Mutating a nanobody against a DUF2288 domain-containing protein

The target was a DUF2288 domain-containing protein from Pseudomonadota: MSVDTAGLKGKESMEEEKAKILGETAQIPWKDLQPWFAKGAVVNVSPELNLVDVAYALSIDDKERFERWTDENTVGAVTDAQALEWFDSNASLWAVVVRPWILVQVPAVE

The starting nanobody, numbered sequentially along the chain: QVQLQESGGGLVQPGGSLRLSCAASGTTSIIKLMGWYRQAPGKERELVASINNQGLSVYAESVEGRFTISRDNVKNTLYLQMNSLKPEDTAMYYCRDYDSGSWGQGTQVTVSS

Computed backbone of the complex, before any changes:
């Protein structure tokens, strides 16, 4: 039986998938994410990273990049302190679903 | 039917700047996802940057930090600010409306020493 290799995914395919993820990404009030936060399903992405790049890496199960980001503390679970701060400030965050997770990121202030 | 018209291309020296515009017409709805692509002679068309209707963007690695994509939802206009231009940025630049799949006709950017 012939097996399709992992090398079939090209740069154009990656960019098309990132554009799809970008189109599914929206700003969501933090208060609307509370049920998923309670389940531990919400993942914070540091402003140092591009949210869509992280979502793409997760969608293709890139364990090495994800382990590196968690080791660097640039990707991780939302803390109770952060959740409280976002609740009190009525924050809206970038959000995108990569099942079973919701990835969030604070919008840039400029 | 959505129609896209690019402008702002030209000849510039390395290190220079240009700002591209893409005016969308033929729709009253805010386009959810738009982007800039480019095609150099003998190469395949490649994504430069995309932006959604709320302003989140992605960039190709080769332009990150030098180019900025933006949009004006009231005018239905897409922009690309290109700074620190290099000869390898020479290409025909195309605007894309992902919602309709439409492309503009392109605007030429030439970076020459």
């Amino acid at each position: 039986m012939s097996v399709d290799t992992a090398g079939l995914k090209g740069k154009e395919s990656m960019e098309e998938e990132k554009a799809k993820i970008l189109g599914e990404t929206a700003q969501i009030p933090w208060k609307d994410l509370q049920p998923w936060f309670a389940k531990g399903a919400v993942v914070n992405v540091s402003p140092e990273l591009n949210l869509v790049d992280v979502a793409y890496a997760l969608s293709i199960d890139d364990k090495e990049r994800f382990e590196r980001w968690t080791d660097e503390n640039t990707v991780g679970a939302v803390t109770d302190a952060q959740a409280l701060e976002w609740f009190d400030s009525n924050a809206s965050l970038w959000a995108v679903v990569v099942r079973p997770w919701i990835l969030v990121q604070v919008p840039a202030v400029e | 039917q959505v129609q896209l018209q690019e402008s702002g291309g030209g000849l510039v020296q390395p290190g220079g700047s240009l700002r591209l515009s893409c005016a969308a017409s033929g729709t009253t709805s805010i386009i959810k996802l738009m982007g800039w692509y480019r095609q150099a002679p003998g190469k395949e068309r490649e994504l430069v940057a995309s932006i959604n209707n709320q302003g989140l963007s992605v960039y190709a690695e080769s332009v990150e930090g030098r180019f900025t994509i933006s949009r004006d939802n009231v005018k239905n206009t897409l922009y690309l600010q290109m700074n620190s231009l290099k000869p390898e940025d020479t290409a025909m630049y195309y605007c894309r409306d992902y919602d309709s799949g439409s492309w503009g006709q392109g605007t030429q950017v030439t970076v020459s020493s």

All structures and changes in binding described here were computed, and none was measured.

Trial 1. The way I see it, S57G in CDR2 together with G101K in CDR3 was a predicted gain for binding. Binder S57 had grazed target L22 and N50, while the glycine only grazed N50. Position 101 had no consistent target contact before or after, but binder K32 now packed against target G23. Glycine may have eased the CDR2 backbone into place, though neither mutation can be credited alone. Both entered the parent sequence, the best design so far.

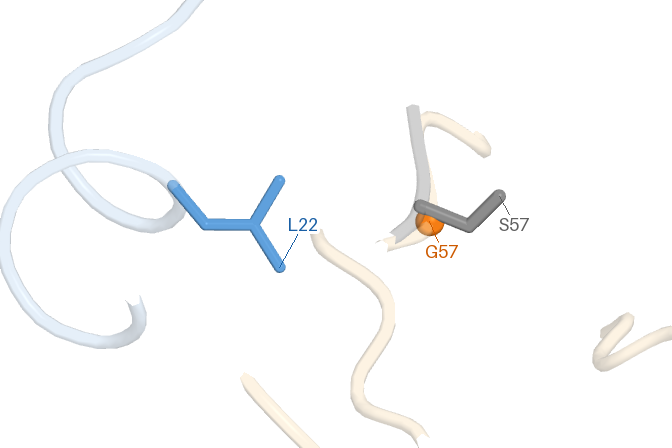
S57G near target L22, with the old side chain in gray, the new one in orange and target residues in blue. Throughout, dashed lines are the polar contacts of just the one model drawn; the description keeps to bonds found in a majority of the models.

Trial 2. With L33F in CDR1, the modelled complex was far less stable than with the parent sequence. The leucine had packed against A19 and L22 on a target helix, and the variant could not be placed reliably. A rigid aromatic ring may have been the wrong shape for that spot, so L33 stayed.

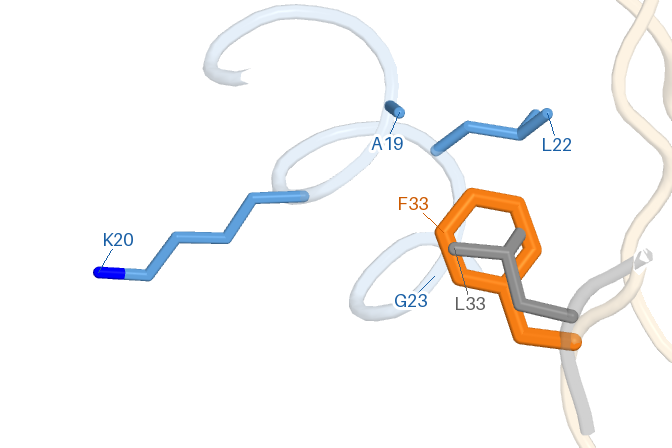
L33F beside target A19, K20, L22 and G23.

Trial 3. The L33M variant's predicted affinity sank far below that of the parent sequence. Leucine's packing on target A19 and L22 gave way to an uncertain binding mode, and the mutation was dropped. Methionine is hydrophobic and similar in size, but unbranched and more flexible, which suggests that leucine's particular shape mattered.

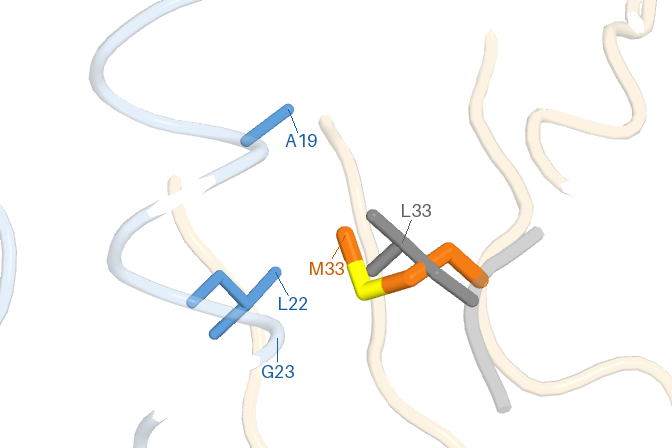
L33M beside target A19, L22 and G23.

Trial 4. The G57L variant was predicted to associate with the target much less readily than the parent sequence. The glycine had only brushed target N50, yet with leucine no convincing complex emerged. The position may have lacked room for a bulky side chain or needed glycine's backbone freedom. G57 remained.

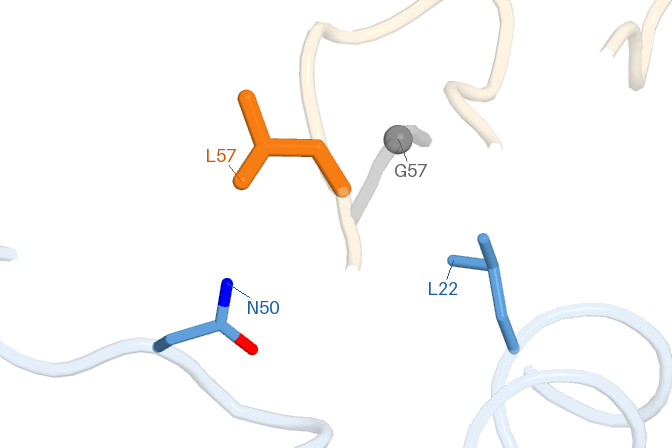
G57L near target L22 and N50.

Trial 5. With G55P in CDR2, the binder appeared in the prediction to hold the target far less tightly, and the mutation was discarded. The glycine had made only a glancing contact with target W94, and the variant had no dependable orientation. Proline restricts the backbone, so it plausibly distorted the loop carrying binder N52, Q54 and L56.

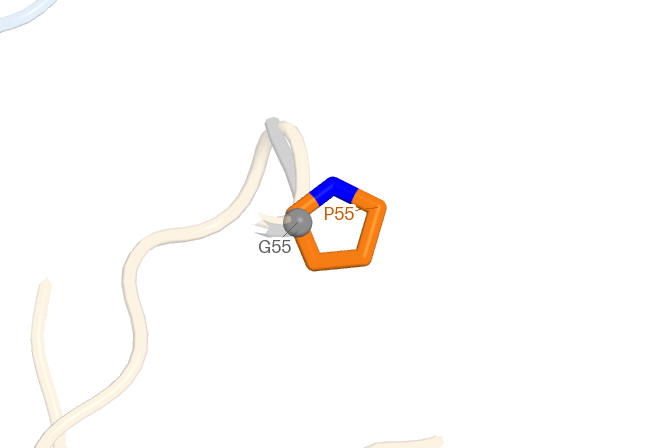
G55P, with no target residue close enough to be drawn.

Trial 6. The model said L56S in CDR2 greatly weakened the interface. The leucine had rested on target L22, T25 and W94, while the serine variant found no clear way to dock. A small polar side chain probably left this largely hydrophobic patch uncovered. The parent sequence was unchanged.

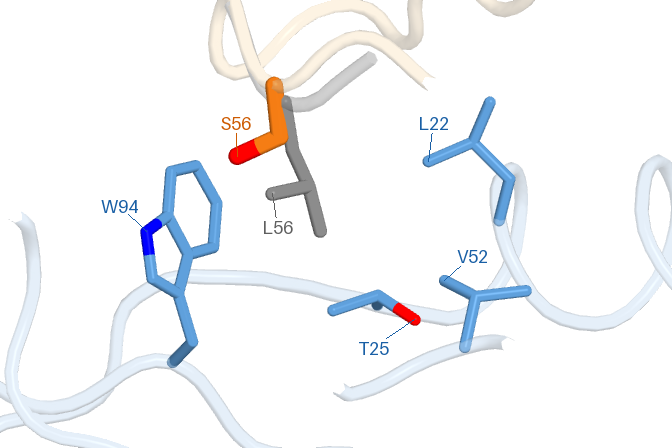
L56S laid onto the earlier design's pose, with target L22, T25, V52 and W94.

Trial 7. As I read it, N52R with V58P, both in CDR2, was a large predicted loss for binding. Binder N52 had hydrogen-bonded to the backbone of target L22 and T25 and packed on L22, while binder V58 had packed on target L22 and V52. The double mutant's placement was unreliable. Arginine's length or proline's backbone constraint could each have been responsible, and neither was kept.

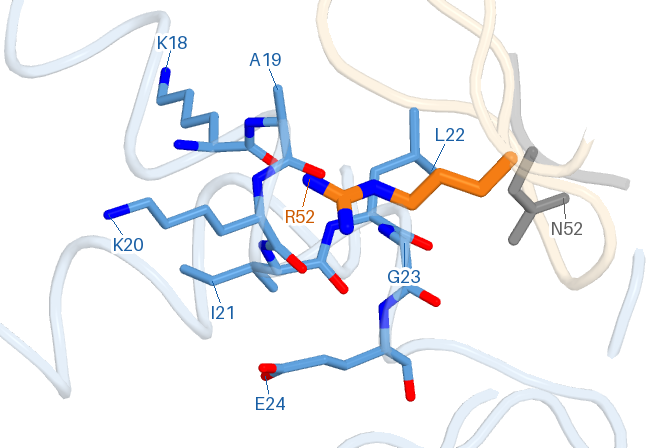
N52R laid onto the earlier design's pose, with the target stretch from K18 to E24.

Trial 8. Once the binder acquired Y98I in CDR3, the computed complex was much more stable. The tyrosine had packed on target A19, which the isoleucine hardly reached. Elsewhere, binder Y37 gained a hydrogen bond to target E16 and binder V58 gained packing on target K18, while binder Q54 lost its packing on target A26. My inference is that removing the ring let the binder settle better against the helix. Y98I joined the parent sequence.

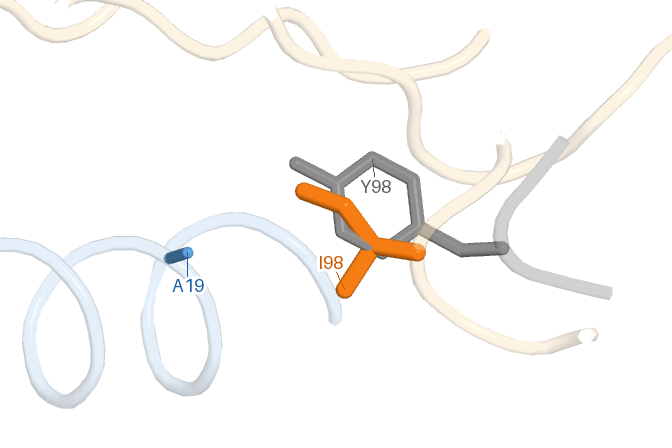
Y98I beside target A19.

Trial 9. For K32R in CDR1 combined with L56T in CDR2, predicted affinity fell far below the parent sequence. Binder K32 had packed on target G23, and binder L56 on target L22, T25 and W94, but the variant gave no trustworthy complex. Threonine, small and polar like the serine in trial 6, is a plausible cause, although arginine's share could not be separated. Both were dropped.

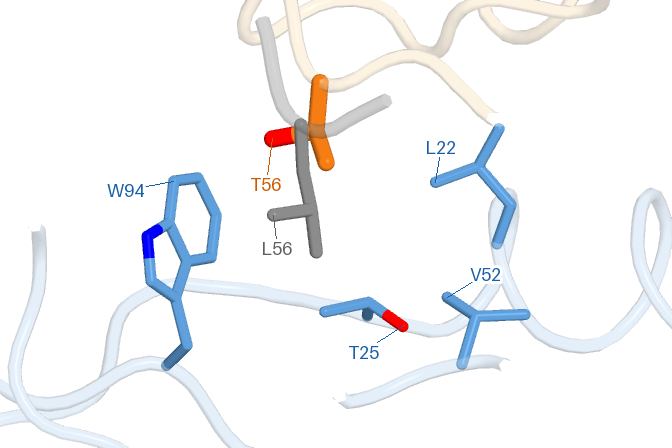
L56T among target L22, T25, V52 and W94.

Trial 10. The Q54N variant, changed in CDR2, was expected to associate far less readily than the parent sequence. The glutamine had hydrogen-bonded to the backbone of target Q27 and packed on target Q27 and W94, whereas asparagine kept only the W94 packing. It carries the same amide on a side chain one carbon shorter, so it probably could not reach the target strand. Q54 stayed.

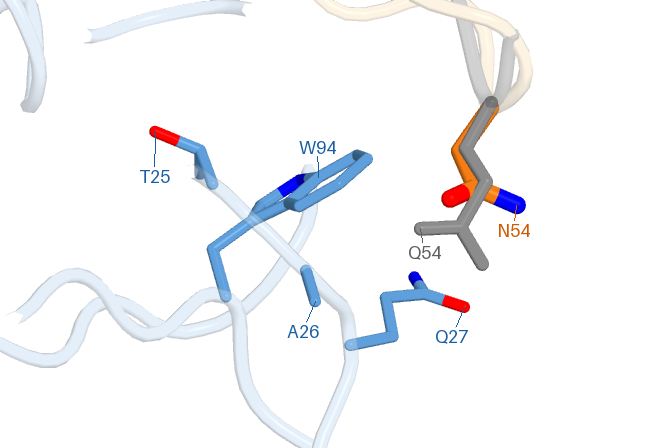
Q54N near target T25, A26, Q27 and W94.

Trial 11. With N52K, the modelled binder held the target much less tightly. The asparagine had packed on target L22 and hydrogen-bonded to the backbone of target T25, and the lysine variant had no well-defined position. Like the arginine in trial 7, lysine is long and charged, and likely a poor substitute for a short amide against the target backbone. N52 was retained.

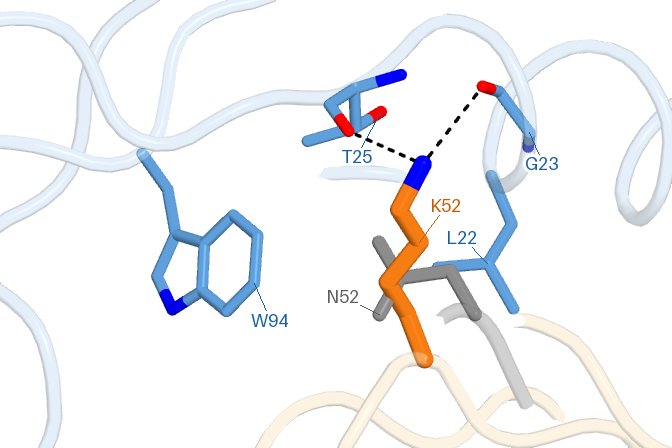
N52K near target L22, G23, T25 and W94.

Trial 12. According to the model, L33W severely weakened the interface. The leucine had lain against target A19, L22 and G23, and with tryptophan the docking became uncertain. Alanine and glycine let a partner come very close to a helix, probably too close to fit an indole here. Leucine stayed, having also outperformed phenylalanine and methionine.

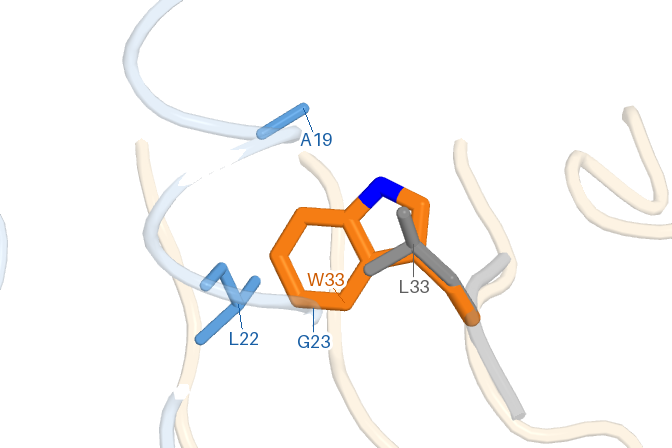
L33W laid onto the earlier design's pose, with target A19, L22 and G23.

Trial 13. To my eye, K32F was a predicted loss for binding, though a less drastic one. Phenylalanine packed on target G23 just as lysine had, but neighbouring binder L33 lost its packing on target A19. The ring may have nudged CDR1 out of place, and the parent sequence kept K32.

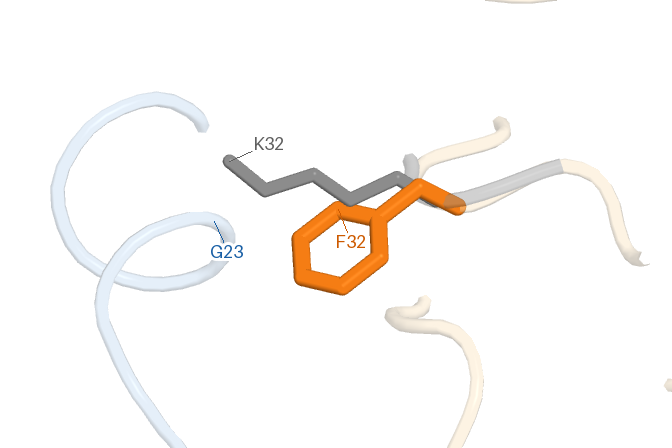
K32F beside target G23.

Trial 14. When the binder took on S50F in CDR2, the predicted complex was far less stable. The serine had only skimmed target A19 and L22, whereas phenylalanine packed on both, and binder Q54 regained target A26. However, binder Y37 lost its hydrogen bond to target E16, and binder V58 lost its packing on target K18. This reversed the shifts of trial 8, suggesting that the ring propped the binder away from the helix. S50 stayed.

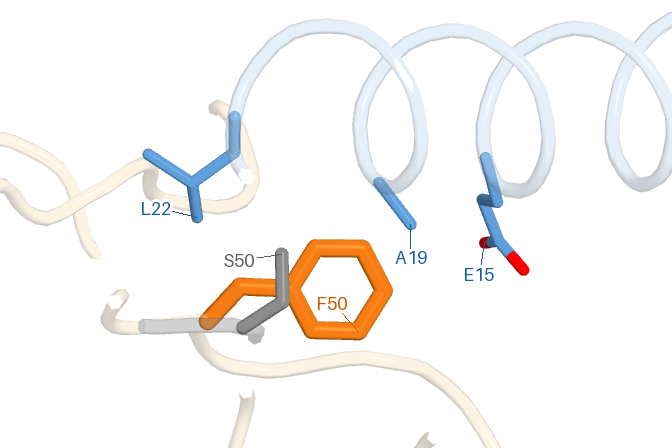
S50F facing target E15, A19 and L22.

Trial 15. The L56Y variant's predicted affinity rose above that of the parent sequence. The leucine had packed on target L22, T25 and W94. Tyrosine gave up T25, kept L22 and W94, and extended the packing to target N50, L51 and V52. It also hydrogen-bonded to the target's L51 backbone and to its Q105. The ring presumably filled the hydrophobic patch while the hydroxyl reached polar partners, which serine and threonine would have been too short to do. L56Y was carried forward.

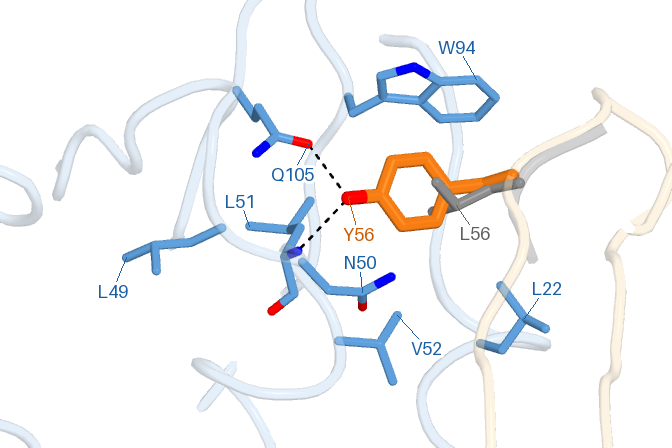
L56Y among target L22, L49, N50, L51, V52, W94 and Q105.

Trial 16. The I51V variant, changed in CDR2, was predicted to associate about as readily as the parent sequence. Both isoleucine and valine made only marginal contact with target L22, so trimming one carbon probably altered little at the interface. I51 was kept.

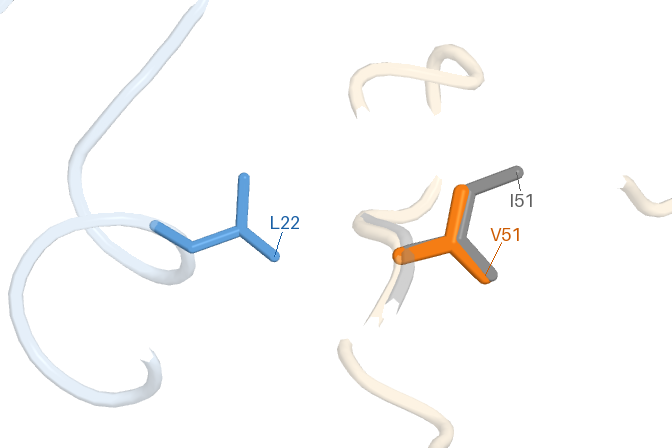
I51V near target L22.

The best design overall came from trial 15 and carried S57G, G101K, Y98I and L56Y. It was predicted to bind far better than the starting nanobody, with a confidently modelled interface: QVQLQESGGGLVQPGGSLRLSCAASGTTSIIKLMGWYRQAPGKERELVASINNQGYGVYAESVEGRFTISRDNVKNTLYLQMNSLKPEDTAMYYCRDIDSKSWGQGTQVTVSS

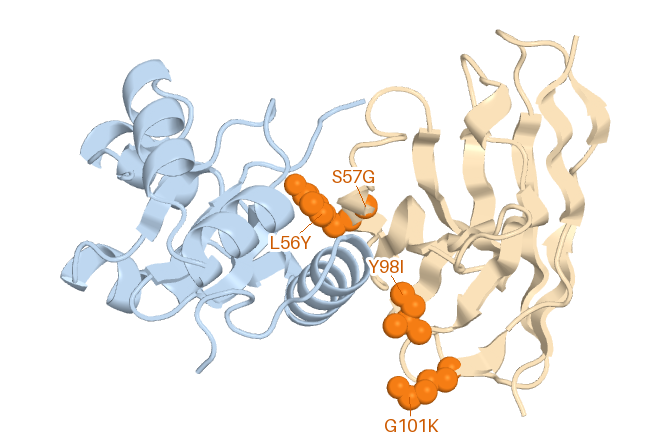
The whole final complex, with the target in pale blue, the binder in pale orange and side chains that differ from the start as orange spheres.

For this target, the predictions favor a close fit around its L22, the surrounding helix and the nearby W94. On the binder, that means leucine at 33 against target A19, L22 and G23, with lysine preferred to phenylalanine at 32. Position 56 wants a large, mostly hydrophobic side chain, and tyrosine did best by adding hydrogen bonds to target L51 and Q105. The target backbone wants amides of the right length: binder N52 for L22 and T25, and binder Q54 for Q27. In the final model, binder V58 also packed on target K18, L22 and V52, binder L47 packed on target E15, and the backbone of binder G57 hydrogen-bonded to target N50.

The predictions argue against aromatic rings at binder positions 33, 50 and 98, methionine at 33, long basic residues at 52 and small polar ones at 56. They also disfavor a shorter amide at 54, proline at 55 and leucine at 57. Above all, they favor side chains that let the whole binder sit well on the target, even where a larger one would add local contact.